Interviewer: What is the target, and what are the two starting sequences?

Designer: The target is the molecular chaperone TorD from Parasutterella, and the binder is a 76-residue miniprotein.

Target sequence: MVSIKQSEVALNHSSEQCSELFFKTLGLLFLNGPSEENVQLLTLGLENCRQCGLISQAEYEELSEQLDLQALGRDYGSLFCLGSSSLSLYESVWLTGLAMQEPRDELRKILRACSLKPNTNSNEPEDHLGFIYYCVGMLLEKRRGADGDLRESEDMSPLKETVSHLKWTRLLAGAISDRHAGNFYSNIVSIANRLANETINKND

Starting binder sequence: RRDEDDDDDDRRRSRSRSSRRRRRSRELESLLRALLRLVLRLRKFLKKRPGGSDDGVKLPFEIIRILIEYLMFAPR

Folding the sequences together gives this model.
């Protein structure tokens, strides 16, 4: 038996596996706020993403220094939950005008078409950022399990549509940065935007 | 479609099942927390060894996936 090599191979994650876990973990973070478990999962997830090349060593070091549960909780509360200037985590609020109801309907249809009818412990509507991130993770899981059906349906891909529902997060990241340059939530939202786009741009 | 009828008898039994689900959910959450703490402690230990890995030990992918699923869907 060659147990030494077996343990090392069992712990290596592909970039697709790292992306799946990254987005699911961010879904937990934004839906529930930071918790001991979320920070522990983030610690593991960021290390995996660095090792598989999804984030740089510099990005990893900056994010890892920011993984303090109490600081993350204070920032989550002050940025998103409290005060007259808190920032919305709902896509519909960031989309001015006529689209406020439509993002929820679009994401709900995506979940049904992929049999990802969520039975979460959250009552948030489908256009909540954490829910959108979790949907990306679930669709990556579905792509990983399907040898060709989901991956070959590029024009009608539920993953591409779900990623398009993250475009507003560039504005969110900017607004967070305006309040506190270099903040964890600005950094992580910016990185998530890049990684989401990479999941659908595998042609190159 | 609405599932099978939830009559008064089912409501009383549903409350009993809900209590068992809460106890089971708390037990699963406790297990998940212990597992995460164990992994993080093991990583620290392995990093301290001479010639230790830069990244430490990682949980298998499926274990992390299951942990996230429980945290997302398990009732409180």
């Amino acid at each position: 038996m060659v147990s030494i090599k077996q343990s090392e191979v069992a712990l290596n994650h592909s970039s697709e596996q790292c992306s799946e876990l990254f987005f699911k973990t961010l879904g937990l973070l934004f839906l529930n706020g930071p918790s001991e478990e979320n920070v522990q999962l983030l610690t593991l997830g960021l290390e995996n993403c660095r090792q598989c090349g999804l984030i740089s060593q510099a990005e990893y070091e900056e994010l890892s220094e920011q993984l303090d549960l109490q600081a993350l909780g204070r920032d989550y509360g002050s940025l998103f939950c409290l005060g007259s200037s808190s920032l919305s985590l709902y896509e519909s609020v960031w989309l001015t005008g006529l689209a406020m109801q439509e993002p929820r309907d679009e994401l709900r249809k995506i979940l049904r078409a992929c049999s990802l009818k969520p039975n979460t412990n959250s009552n948030e509507p489908e256009d909540h950022l954490g829910f959108i991130y979790y949907c990306v993770g679930m669709l990556l899981e579905k792509r990983r399990g399907a040898d060709g059906d989901l991956r070959e349906s590029e024009d009608m891909s539920p993953l591409k549509e779900t990623v398009s529902h993250l475009k507003w997060t560039r504005l969110l990241a900017g607004a967070i940065s305006d309040r506190h340059a270099g903040n964890f939530y600005s950094n992580i939202v910016s990185i998530a935007n890049r990684l989401a786009n990479e999941t659908i741009n595998k042609n190159d | 479609r609405r599932d099978e009828d939830d009559d008064d008898d089912d409501r009383r039994r549903s409350r009993s099942r809900s209590s068992r689900r809460r106890r089971r959910s708390r037990e699963l959450e406790s297990l998940l927390r212990a597992l995460l703490r164990l992994v993080l402690r093991l990583r620290k230990f392995l990093k301290k060894r001479p010639g230790g890995s830069d990244d430490g030990v990682k949980l298998p992918f499926e274990i992390i996936r299951i942990l996230i699923e429980y945290l997302m869907f398990a009732p409180r």

Every structure and binding effect discussed here is a computed prediction, and nothing has been measured.

Interviewer: Start with the mutant carrying L36Q and M72I. Leu36 is in the binder's helix 1, Met72 near the end of helix 2. What happens?

Designer: The pair is predicted to diminish binding by a large margin, so the starting design remains the working design. There, Leu36 packs on the target's Gln40 and Leu41, while Met72 reaches Leu28, Leu31, Thr120 and Tyr134 and pairs backbone to backbone with Asn121. The mutant gives no pose reliable enough to read, so neither mutation can be singled out. One plausible reason is that glutamine puts a polar group where leucine met the greasy Leu41.

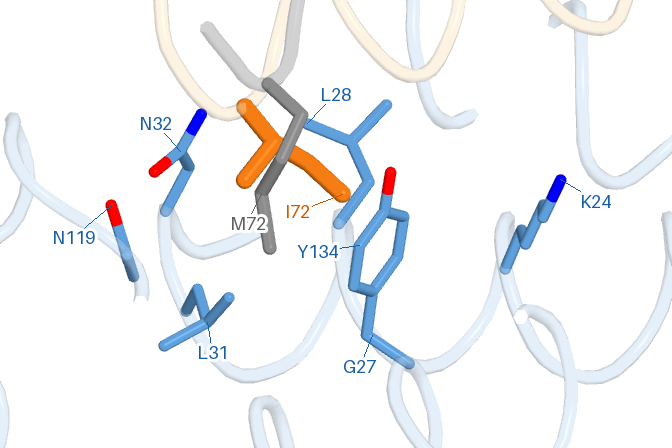
Close-up of M72I, with the old side chain in gray, the new one in orange and target residues including Leu28, Leu31 and Tyr134 in blue. The close-ups each come from a single predicted structure, whose polar contacts are dashed; the text goes by what most predictions agree on, which may be fewer bonds.

Interviewer: Next, R33L and A74E. Position 33 is in helix 1 and 74 is in the tail after helix 2.

Designer: The predicted effect is strongly positive, and this mutant becomes the working design. Arg33 both packs on the target's Glu37 and forms a salt bridge with it. Leu33 keeps the packing and gives up the charge pairing, so that salt bridge is evidently not essential. At 74, the backbone hydrogen bond to Asn121 is the same before and after. The contacts at these two sites don't explain so large a gain, and the credit can't be divided between them.

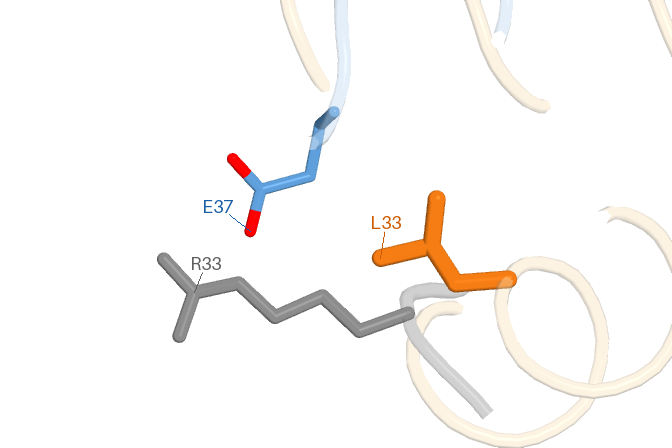
Close-up of R33L beside the target's Glu37.

Interviewer: From that design, take L36V with R65D. Residue 65 sits in helix 2.

Designer: Binding is predicted to diminish, plainly though not drastically, and the working design stands. Leu36 packs on Gln40, Leu41 and Leu44, whereas the shorter Val36 only grazes Leu41. Arg65 forms salt bridges with the target's Glu20 and Glu141, despite lying near the positive Lys24 and Arg144. Asp65 pairs with Lys24 instead and now has Glu141 close by as a like charge. The likely reason is lost leucine bulk, a reversed charge, or both. The whole pose also shifts, which blurs the comparison.

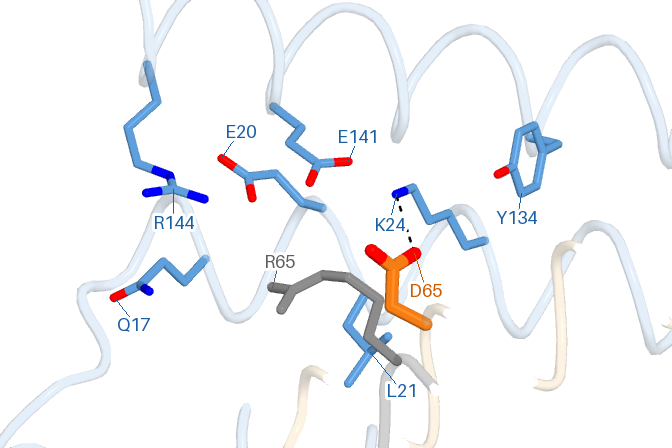
Close-up of R65D among the target's Glu20, Lys24, Glu141 and Arg144.

Interviewer: And L33Y with D55T, the second of these in the loop between the helices?

Designer: The predicted effect is negative, and large. The working design keeps Leu33, which packs on Glu37, and Asp55, which hydrogen-bonds to Gln51. With both replaced, the model settles on no trustworthy pose, so there are no new contacts to compare. Tyrosine is much bulkier than leucine and may not fit at 33, but that is a guess, and the loop mutation could matter just as much.

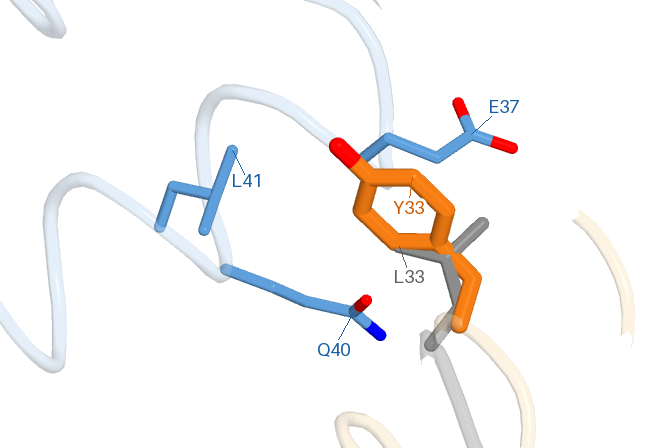
Close-up of L33Y near the target's Glu37, Gln40 and Leu41.

Interviewer: What about D55N together with E74K?

Designer: This mutant is predicted to bind far more weakly, and it is set aside. Asp55 loses its hydrogen bond to Gln51, and Asn55 finds no lasting partner on the target. At 74, the backbone hydrogen bond to Asn121 fades to slight contact. Both changes remove a tie to the target, which fits the direction of the result. Asparagine can also hydrogen-bond, however, so chemistry alone doesn't say why Asn55 lets go.

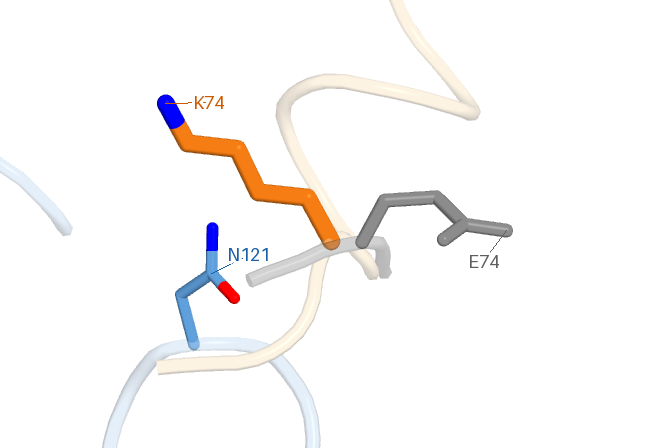
Close-up of E74K beside the target's Asn121.

Interviewer: Now D54W, also in the connecting loop, with E74Q.

Designer: Binding is again predicted to diminish greatly, so nothing is carried forward. Asp54 forms a salt bridge with the target's Arg50 and a hydrogen bond to Gln51, although Glu47 is a like charge nearby. Trp54 makes no steady contact. Gln74 keeps the backbone hydrogen bond to Asn121, so the visible damage is in the loop. The probable reason is that tryptophan, having no charge, cannot replace the pairing with Arg50.

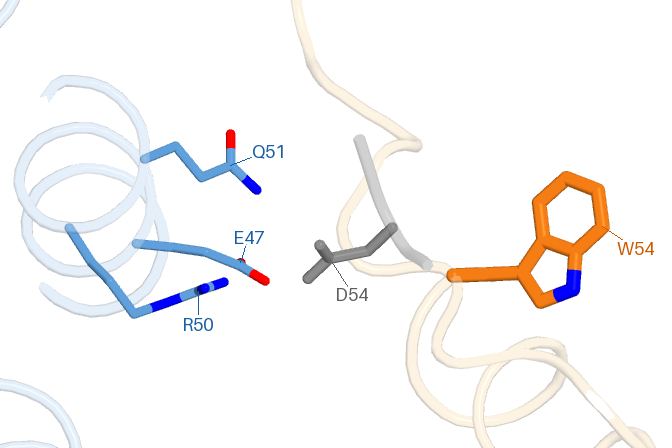
Close-up of D54W near the target's Glu47, Arg50 and Gln51.

Interviewer: The next mutant has R37Y in helix 1 and F73Y just after helix 2. How does it do?

Designer: It falls far below the working design in the predictions and is dropped. Tyr37 looks respectable: it still packs on Gln40 and adds a hydrogen bond to Glu37. Phe73 packs on Leu116, Thr120 and Tyr134, but Tyr73 gives those up for Asn119, plus a backbone hydrogen bond to Asn121. The added hydroxyl makes tyrosine more polar, which may suit it less to the greasy spot phenylalanine fills. The pair was only tried together, so that remains an inference.

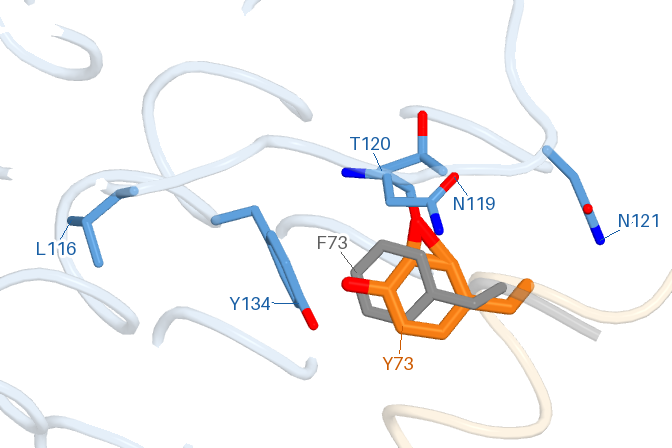
Close-up of F73Y with the target's Leu116, Asn119, Thr120, Asn121 and Tyr134.

Interviewer: Then R37Q, paired with E74K.

Designer: The predicted effect is negative, of moderate size, and the working design is unchanged. Arg37 packs on Gln40, while Gln37 only brushes Glu36 and Gln40. Lys74 holds the backbone hydrogen bond to Asn121 this time. A shorter, uncharged side chain at 37 has less to offer the acidic residues around it, which may account for part of the loss.

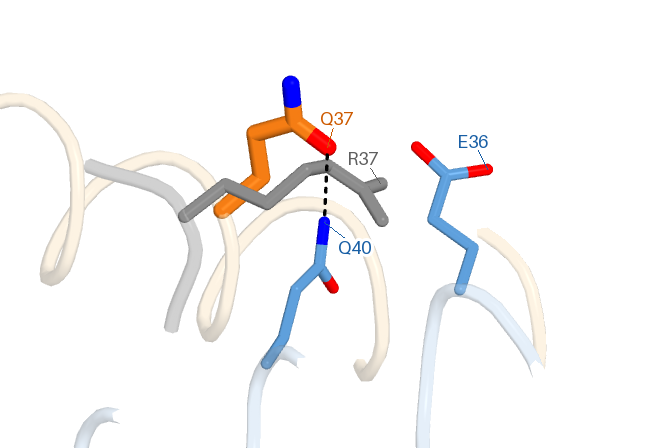
Close-up of R37Q beside the target's Glu36 and Gln40.

Interviewer: How about L40H in the middle of helix 1, with E74H?

Designer: Predicted binding is essentially level with the working design, which therefore stays. Leu40 packs on Gln40, Thr43 and Leu44, and His40 retains only Gln40. His74 loses the backbone hydrogen bond to Asn121. On these contacts alone one would expect a drop, and the few new ones in the connecting loop don't clearly show what compensates.

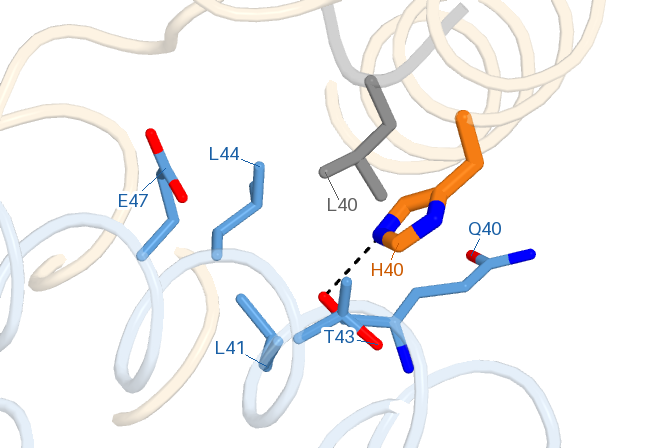
Close-up of L40H with the target's Gln40, Leu41, Thr43, Leu44 and Glu47.

Interviewer: Next come L59I, at the end of the loop, and I68F, in helix 2.

Designer: The pair is predicted to diminish binding severely, and the working design holds. In it, Leu59 packs on Leu44, and Ile68 sits against Leu21, Lys24, Leu28 and Tyr134. No dependable pose emerges for the mutant. Phenylalanine may be too large for the space isoleucine occupies, though L59I can't be ruled out as the cause.

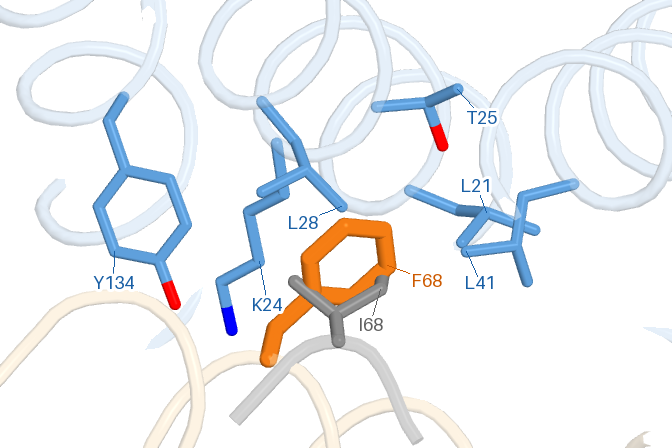
Close-up of I68F among the target's Leu21, Lys24, Thr25, Leu28, Leu41 and Tyr134.

Interviewer: And M72L with F73L, two neighbours at the end of helix 2?

Designer: The predicted effect is strongly negative, so both are left behind. Met72 touches Leu28, Leu31, Thr120, Phe131 and Tyr134 and pairs its backbone with Asn121. Leu72 keeps only Leu28 and Tyr134. Phe73 trades Leu116, Thr120 and Tyr134 for Asn119 when it becomes leucine. Both replacements are greasy, so the likelier problem is shape and reach: leucine lacks methionine's length and phenylalanine's ring.

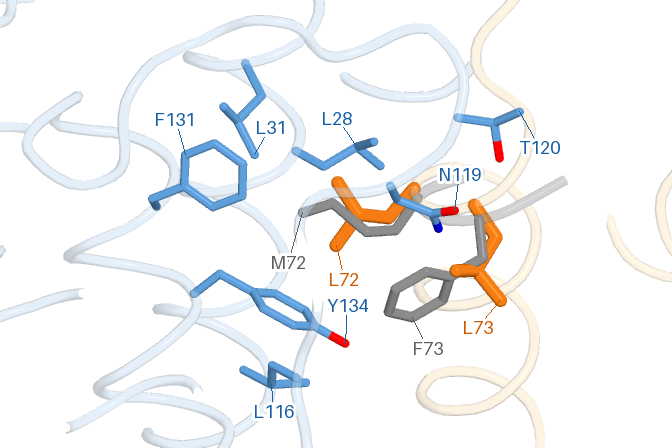
Close-up of M72L and F73L with target residues including Leu28, Leu31, Leu116 and Phe131.

Interviewer: Consider L40F in helix 1 with L71I in helix 2.

Designer: This mutant is predicted to boost binding clearly, and it becomes the new working design. Phe40 packs on the same Gln40, Thr43 and Leu44 as leucine did. Ile71 keeps its packing on Leu28 but loses contact with Glu37 and a backbone hydrogen bond to Asn121. The larger aromatic surface at 40 may help, but the two mutations were not separated. Elsewhere, Glu74 now packs on the target's Lys117, its opposite in charge.

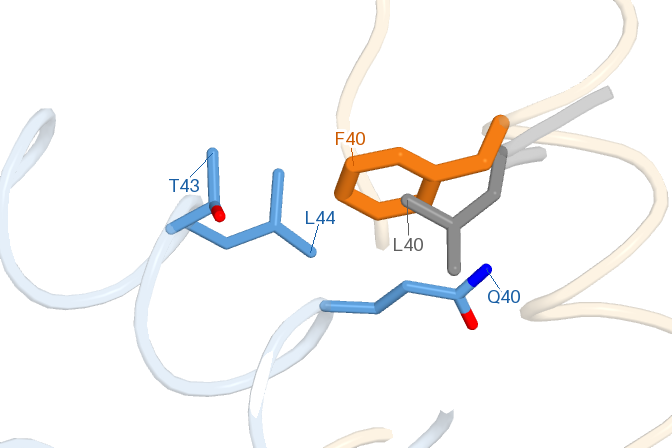
Close-up of L40F with the target's Gln40, Thr43 and Leu44, the old binder laid onto the new pose.

Interviewer: From there, E4L, near the start of helix 1, and R65S?

Designer: The change is predicted to be roughly neutral, so the working design is kept. Residue 4 has no steady contact with the target either way. Arg65 gives up its salt bridges with Glu20 and Glu141, and Ser65 hydrogen-bonds to Lys24. Removing arginine also removes its repulsion with Lys24 and Arg144, so gains and losses may roughly cancel.

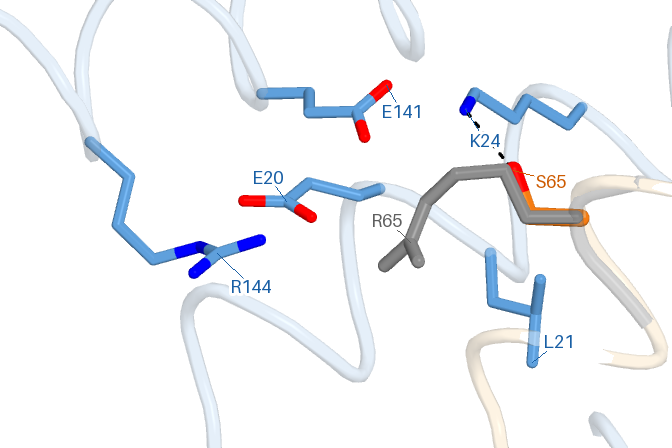
Close-up of R65S among the target's Glu20, Leu21, Lys24, Glu141 and Arg144.

Interviewer: What do L33A and F73W do?

Designer: They are predicted to diminish binding by a wide margin, and neither is adopted. Ala33 still packs on Glu37, though with a much smaller side chain. Phe73 rests on Leu116 and Tyr134, while Trp73 only skims Asn119 and Thr120. Tryptophan's extra size may keep it from sitting where phenylalanine does. The pose moves as well, so the loss can't be pinned on one site.

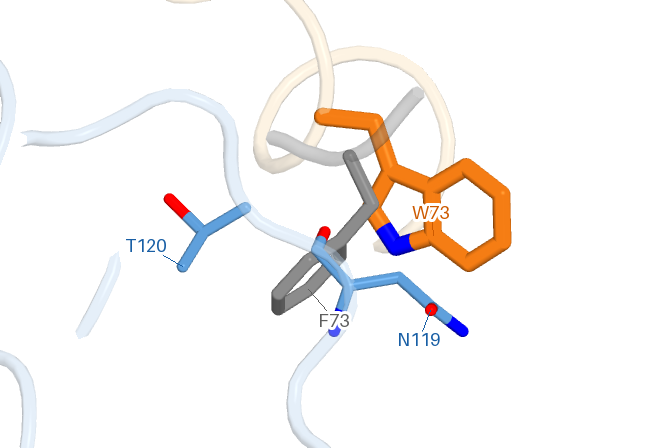
Close-up of F73W near the target's Asn119 and Thr120, the old binder laid onto the new pose.

Interviewer: R37K and R43L are both in helix 1. What is their effect?

Designer: Strongly negative, by prediction, and the working design is retained. Lys37 preserves the positive charge and bridges to both Glu36 and Glu37. Arg43 has a salt bridge with Glu47, which Leu43 exchanges for packing on Leu44. Losing that charge pair is a reasonable suspect, but the binder also shifts its pose, and R37K isn't cleared.

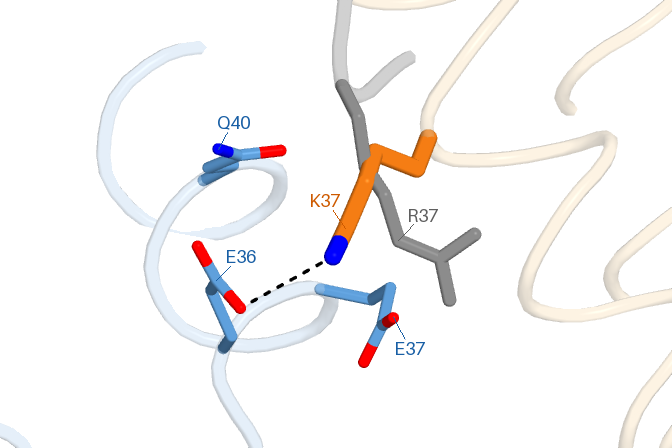
Close-up of R37K beside the target's Glu36, Glu37 and Gln40.

Interviewer: And F40P with F61Y, the latter at the start of helix 2?

Designer: Binding is predicted to diminish greatly, and the working design stays in place. Phe40 packs on Gln40, Thr43 and Leu44, while Pro40 touches only Gln40. Phe61 packs on Gln17, Cys18, Leu21 and Asn48. Tyr61 keeps Gln17 and Leu21, and adds His13 and hydrogen bonds to Glu20 and Arg144. Those additions don't rescue the mutant. Proline tends to disrupt helices, a likely reason here, since the pose shifts too.

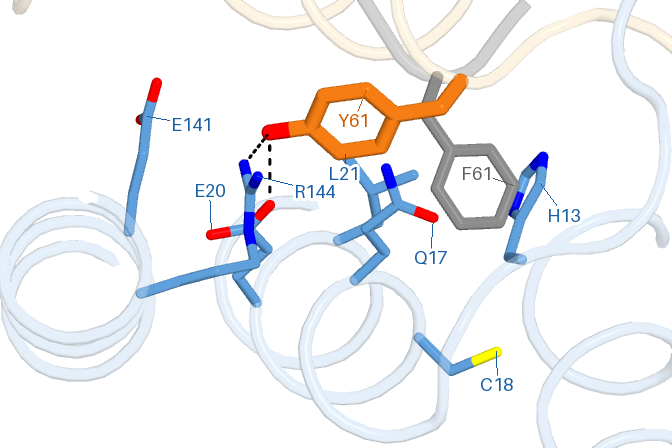
Close-up of F61Y with the target's His13, Gln17, Cys18, Glu20, Leu21, Glu141 and Arg144.

Interviewer: So which design is best overall?

Designer: The mutant that added L40F and L71I to R33L and A74E. It is predicted to bind far better than the starting design, with a confident interface.

Final binder sequence: RRDEDDDDDDRRRSRSRSSRRRRRSRELESLLLALLRLVFRLRKFLKKRPGGSDDGVKLPFEIIRILIEYIMFEPR

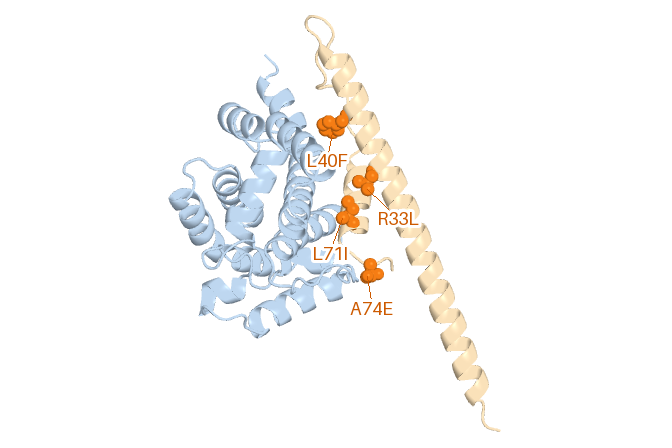
The whole final complex, with the target in pale blue, the binder in pale orange and the side chains that differ from the start as orange spheres.

Interviewer: What does this target want from a binder?

Designer: The predictions favor two helices with greasy faces, edged by well-placed charges. In helix 1, Leu36 and Phe40 cover Gln40, Leu41 and Leu44, and Leu33 lies against Glu37. Polar or shorter residues at 36 appear only in losing pairs. Position 40 tolerates histidine in one pairing, but proline is best avoided. Arg37 and Arg43 suit the acidic Glu37 and Glu47, and every pair replacing either one loses.

In helix 2, Phe61, Ile64, Ile68, Ile71 and Met72 meet a largely greasy surface that includes Leu21, Leu28, Leu31 and Tyr134, with Phe73 following against Leu116. The predictions favor keeping Met72 and Phe73 exactly: isoleucine or leucine at 72, and tyrosine, leucine or tryptophan at 73, all come in losing mutants. At 65, arginine and serine fare alike, while aspartate sits in a losing pair.

In the loop, keep Asp54 and Asp55 near Arg50 and Gln51. Glutamate at 74 is present in both improved designs, yet its own share is unknown. Since mutations were tested in pairs, these are leanings to test one at a time.